Interviewer: The target is a bacterial nicotinamidase, and the site is mostly loops and a short stretch of strand, where hydrophobic side chains lie among backbone groups and glutamates. How does a small helical binder cover the greasy parts while accommodating the polar ones?

The target sequence is: MAIMDLDHTTDILGIVDVQPTFMPGGELPVAEGDAVVPVINRLLAGPFRHAFATQDWHPPGHSSFASSHPGRQPFETVRMPYGPQTLWPDHGIQGSPGAALHPGLAQARIELIIRKGFDPEIDSYSTFFENDRTTSTGLHGWLQARGVRRIFLTGLATDYCVAWSAEDAVRLGYRVTVIEDACRGIGLPAEGGTTIDAARRRLAGMGVEFTASSAFV

The starting 71-residue minibinder is: MKKTVLDLFLEFLKEADEKHPGAVKEAIKKIEEAKKNGDLSREELKEKGKQKILYLEYKYGVDWREWFAKR

Designer: The structures are generated by a model, and every binding effect is predicted from them, not measured. At the start, the binder's helix 3 lies against target residues Gln73 to Glu76, while helices 1, 3 and 4 gather around the target loop from Ile186 to Glu191. Each trial is compared with the baseline, the best design so far.

Interviewer: Is the predicted effect of V5Y on affinity positive, negative, or null?

Designer: Null, so valine stays. Val5, in binder helix 1, rests against the target's Glu191. Tyrosine keeps that contact and reaches the target's Pro189 and Ala190, hydrogen bonding to their backbone. The added contacts bring no clear benefit, perhaps because fitting a large ring here has an offsetting cost.

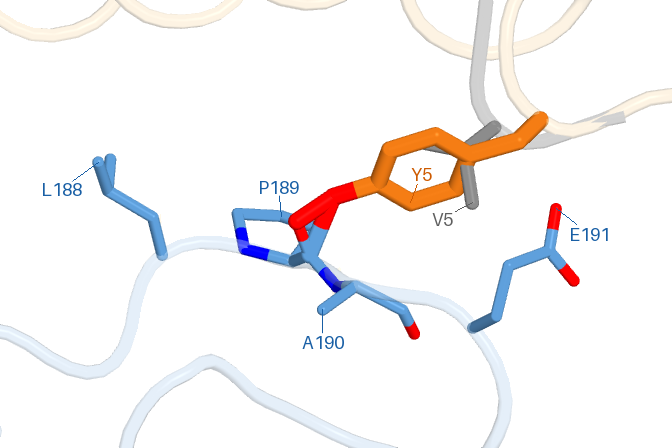
V5Y is shown with the old side chain in gray, the new one in orange, and target residues Leu188, Pro189, Ala190 and Glu191 in blue. These views use one predicted model apiece and draw its polar contacts as dashes; some don't hold up in repeat predictions, and the text doesn't count them.

Interviewer: Would ordering K46I give me a better binder than I have now?

Designer: Yes, a far better one by prediction, and it becomes the baseline. Lysine and isoleucine at this helix 3 position both only graze the target's Glu191, so the contacts don't explain the gain. Isoleucine may help the binder's own packing, but that is conjecture.

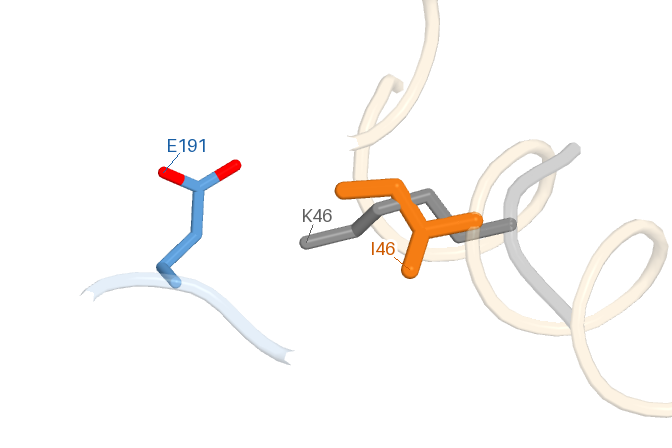
K46I is shown with the target's Glu191.

Interviewer: Is Y55R an upgrade?

Designer: No, a large predicted downgrade, and tyrosine stays. Tyr55, in binder helix 3, lies against the target's Gln73. With arginine, the model cannot place the binder reliably, so there are no new contacts to read. A flat ring may support that glutamine better than a flexible, charged chain does.

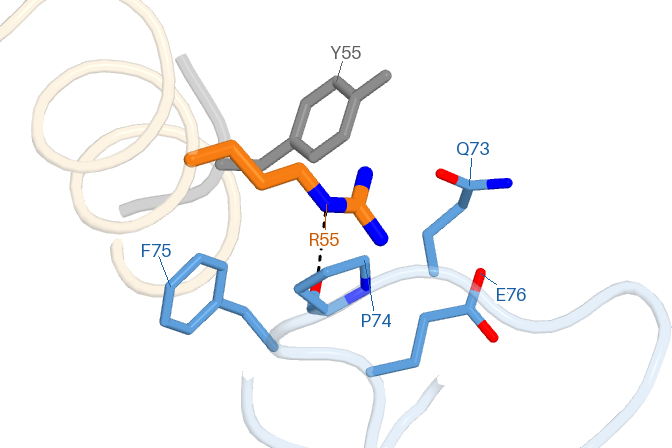
Y55R is shown with target residues Gln73, Pro74, Phe75 and Glu76.

Interviewer: Does F9A raise affinity, lower it, or leave it alone?

Designer: It lowers predicted affinity sharply and is dropped. Phe9, in binder helix 1, touches the target's Pro189, whereas alanine makes no lasting contact. The binder's Val5 picks up a contact with that proline, but this doesn't compensate. A methyl group is probably too short to cover the proline's nonpolar ring from here.

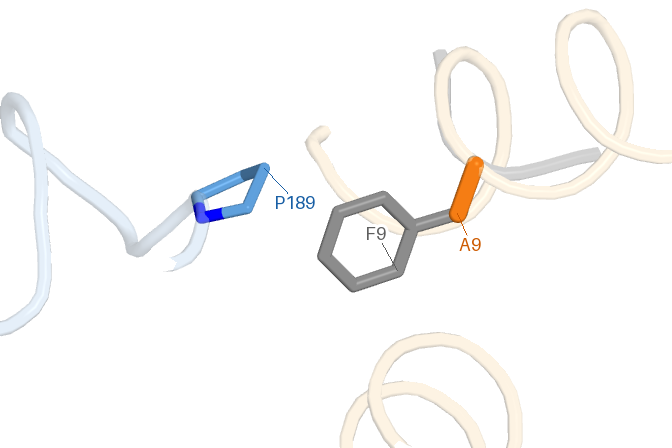
F9A is shown with the target's Pro189.

Interviewer: Would W64F give me a better binder?

Designer: No, it is expected to be far worse, so we keep tryptophan. From binder helix 4, Trp64 spans the target's Ile186, Gly187, Leu188 and Pro189. The phenylalanine variant has no trustworthy bound arrangement. My inference is that a single ring cannot cover this length of loop as the larger indole does.

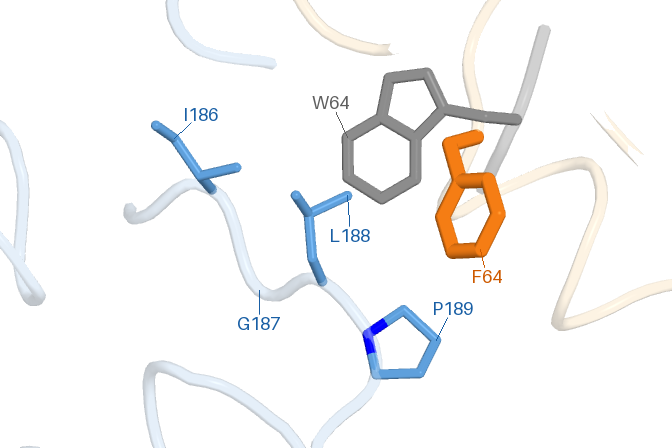
W64F is shown with target residues Ile186, Gly187, Leu188 and Pro189.

Interviewer: Does R42M count as an upgrade?

Designer: No, the prediction is a steep downgrade, and arginine remains. Arg42, in binder helix 3, forms a salt bridge with the target's Glu191. Methionine is also long, but it is uncharged and holds no stable contact with the target. That suggests the charge pairing is what matters.

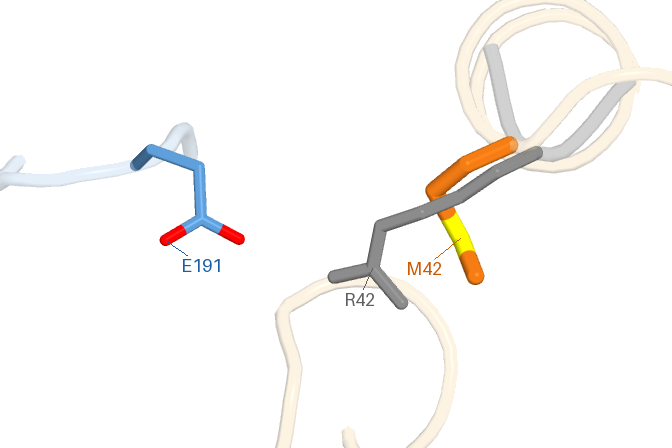
R42M is shown with the target's Glu191.

Interviewer: Is the effect of F68L positive, negative, or null?

Designer: Strongly negative for modelled binding, so the baseline stands. Phe68, in binder helix 4, sits against the target's Pro189, and with leucine the binder's placement becomes uncertain. Aromatic faces often pair well with proline rings, and leucine, though hydrophobic, may lack the shape or reach needed here.

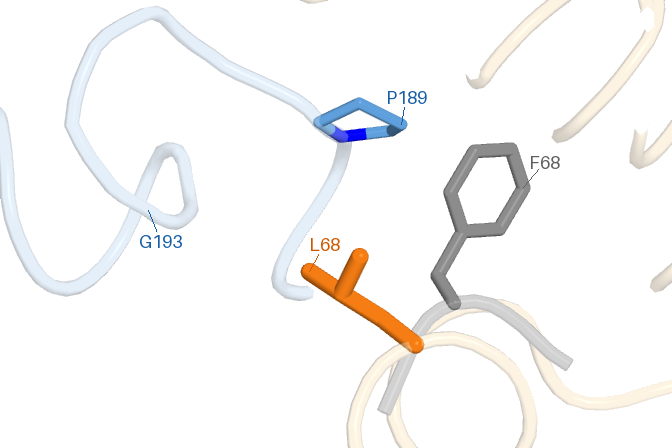
F68L is shown with target residues Pro189 and Gly193.

Interviewer: If I ordered K50Q, would I have a better binder?

Designer: Yes, a much better one in the prediction, and it joins K46I in the baseline. Lys50, in binder helix 3, leans on the target's Leu188. Glutamine preserves that contact and adds a hydrogen bond to the backbone of the target's Pro189, which the binder's Val5 now touches too. Proline has no backbone NH, but its carbonyl can accept a hydrogen bond from an amide. Glutamine plausibly suits both the greasy and polar parts of this loop.

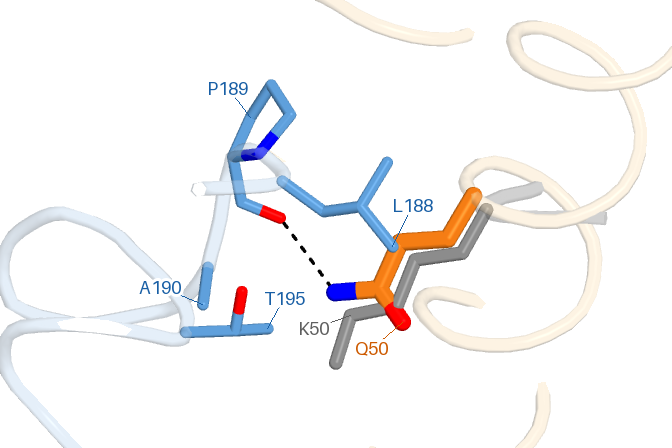
K50Q is shown with target residues Leu188, Pro189, Ala190 and Thr195.

Interviewer: Is Q51F an upgrade?

Designer: No, a computed downgrade, so glutamine stays. Gln51, in binder helix 3, touches the target's Phe75 and hydrogen bonds to its backbone and to nearby Thr77. Phenylalanine contacts the target's Phe75 and Thr86 but cannot make those bonds. The binder's Lys52 and Tyr55 also lose hydrogen bonds to the target's Gln73, and its Ile53 parts from the target's Leu188. Extra hydrophobic surface seems a poor trade for that network.

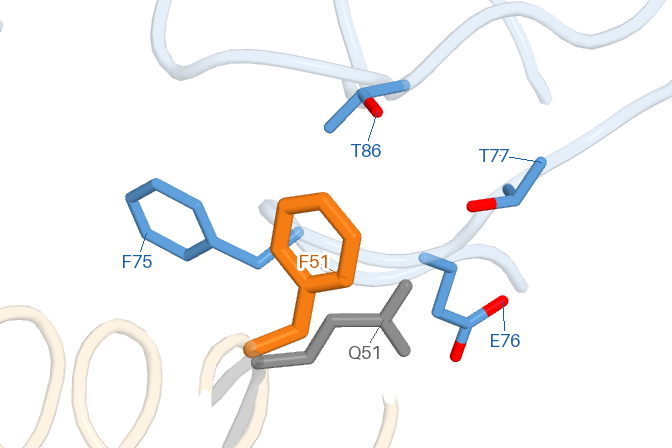
Q51F is shown with target residues Phe75, Glu76, Thr77 and Thr86.

Interviewer: Which way does F9I move affinity, if at all?

Designer: Upward, by prediction, and the substitution is carried forward. Isoleucine meets the target's Pro189 as phenylalanine did, and the binder's Trp64 gains a contact with the target's Ile186 relative to the previous baseline. Taken with the alanine result, this suggests position 9 needs enough hydrophobic bulk to reach the proline, but no aromatic ring.

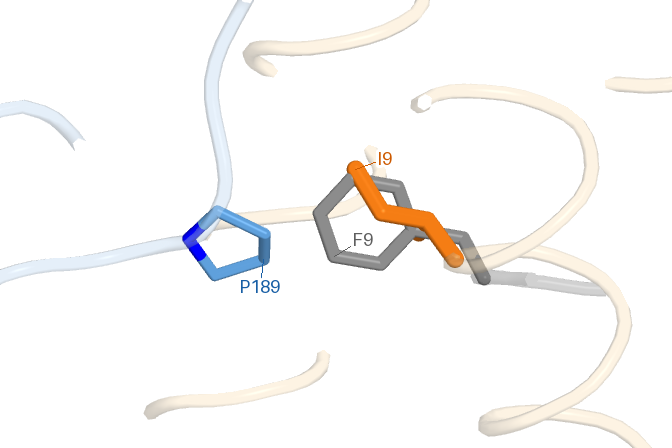
F9I is shown with the target's Pro189.

Interviewer: Would ordering Q50M get me a better binder?

Designer: No, it is predicted to be worse, and we keep glutamine. Methionine still touches the target's Leu188 and adds its Ala190 and Thr195, but gives up the hydrogen bond to the Pro189 backbone. Neither lysine nor methionine makes that bond in these models, which supports it as the source of glutamine's advantage.

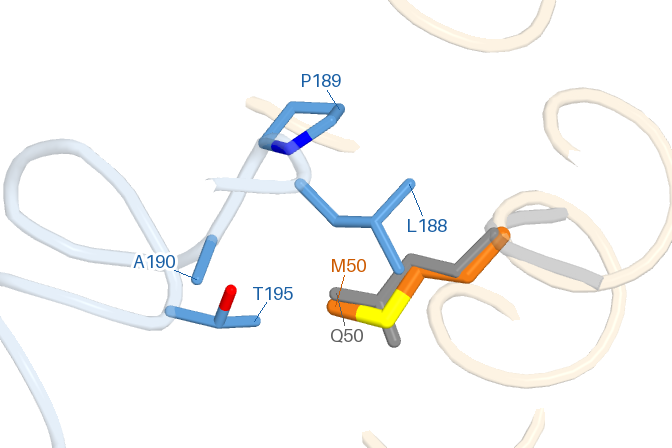
Q50M is shown with target residues Leu188, Pro189, Ala190 and Thr195.

Interviewer: And is E47Q an upgrade?

Designer: No, more of a predicted sidegrade, so the baseline is unchanged. Glu47, in binder helix 3, only brushes the target's Thr77, and glutamine has no persistent target contact. The charge appears to matter little at this peripheral position.

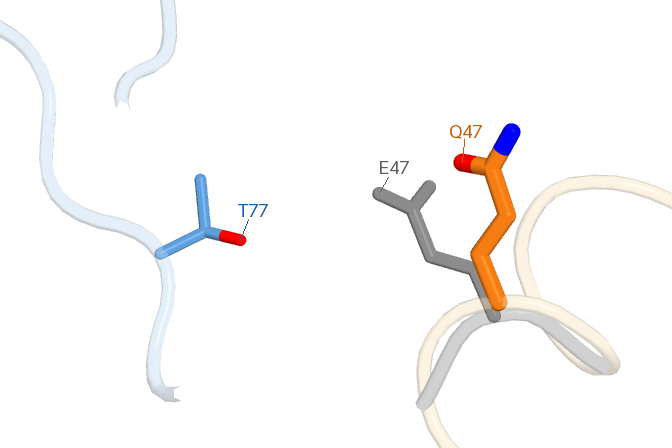
E47Q is shown with the target's Thr77.

Interviewer: Is V5F positive, negative, or null for affinity?

Designer: Negative, as computed, so valine remains. In this baseline Val5 already contacts the target's Pro189, Ala190 and Glu191, and phenylalanine meets the same residues. The target's Glu76 gains a contact with the binder's Gln51 and a salt bridge with its Lys52. However, the binder's Ile9 loses the target's Pro189, and its Trp64 loses Ile186, so the ring may disturb the fit around the loop. Tyrosine was neutral in an earlier background, and neither aromatic improves on valine.

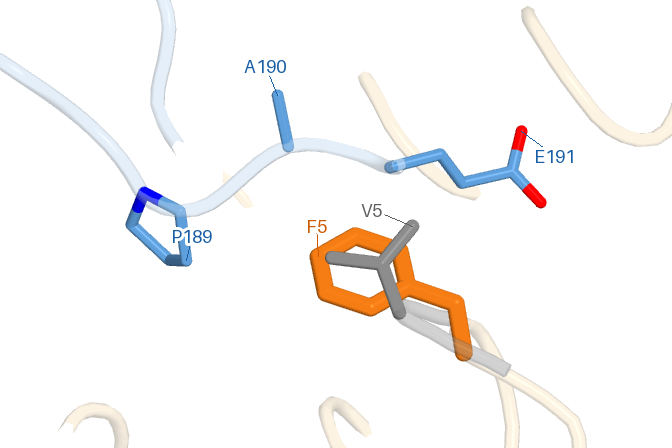
V5F is shown with target residues Pro189, Ala190 and Glu191.

Interviewer: Would I get a better binder with R65M?

Designer: No, expect a far worse one, so it is set aside. Arg65, in binder helix 4, lies against the target's Ala31 in this baseline, while methionine contacts the target's Gly187 and Ile196. The other patch changes too: the binder's Lys52 and Tyr55 lose the target's Gln73, and its Tyr58 loses Pro74, although Tyr55 gains the target's Phe75. The substitution may shift how the whole binder sits.

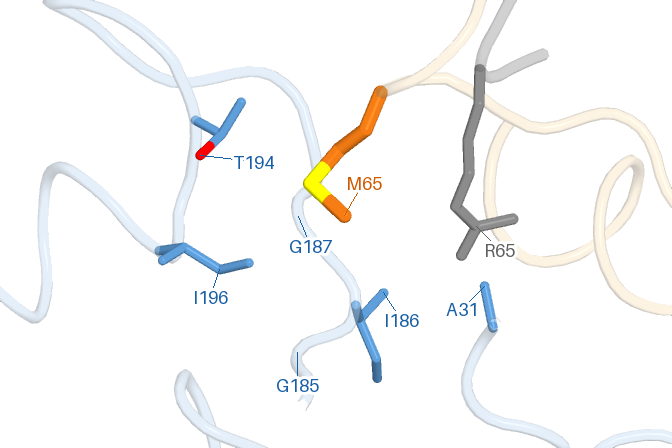
R65M is shown with target residues including Ala31, Ile186, Gly187 and Ile196.

Interviewer: Is R65A an upgrade?

Designer: No, a major downgrade in predicted binding, and arginine stays. Alanine gives up the target's Ala31 and finds no regular partner. The binder's Trp64 loses the target's Ile186 and Gly187, and its Lys52 loses the hydrogen bond to the target's Gln73. Since long and short nonpolar replacements both suffer, arginine's charged tip may help position the binder, though the Ala31 contact alone doesn't show how.

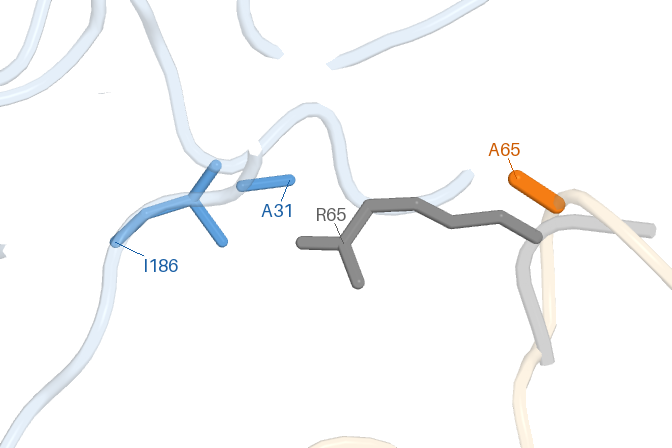
R65A is shown with target residues Ala31 and Ile186.

Interviewer: Which design comes out best overall?

Designer: K46I+K50Q+F9I, which is predicted to bind far better than the start and has a confidently modelled interface.

Its sequence is: MKKTVLDLILEFLKEADEKHPGAVKEAIKKIEEAKKNGDLSREELIEKGQQKILYLEYKYGVDWREWFAKR

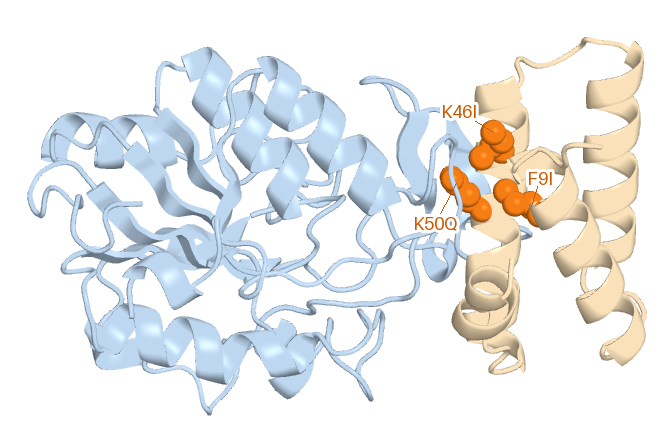
The final complex is shown with the target in pale blue, the binder in pale orange, and the side chains of K46I+K50Q+F9I as orange spheres.

Interviewer: So what does this target want from a binder?

Designer: The predictions favor a fitted hydrophobic cover over the target's Leu188 and Pro189. On the binder, that means compact Val5, medium-sized Ile9, and aromatic Trp64 and Phe68, with Gln50 bonding to the loop's backbone. They also favor the binder's Arg42 paired with the target's Glu191, isoleucine nearby at position 46, and arginine at 65.

Along the target's Gln73 to Thr77, they favor the binder's Gln51 for hydrogen bonding and Tyr55 for packing. Binder residues Lys52, Ile53, Leu54 and Tyr58 also line the interface, though no trial tests them.

They argue against shrinking binder position 9 to alanine, trimming the aromatics at 64 and 68, putting arginine at 55, or adding a ring at 5. They also disfavor trading the polar side chains at 42, 50, 51 and 65 for nonpolar ones, even when the replacement finds new contacts.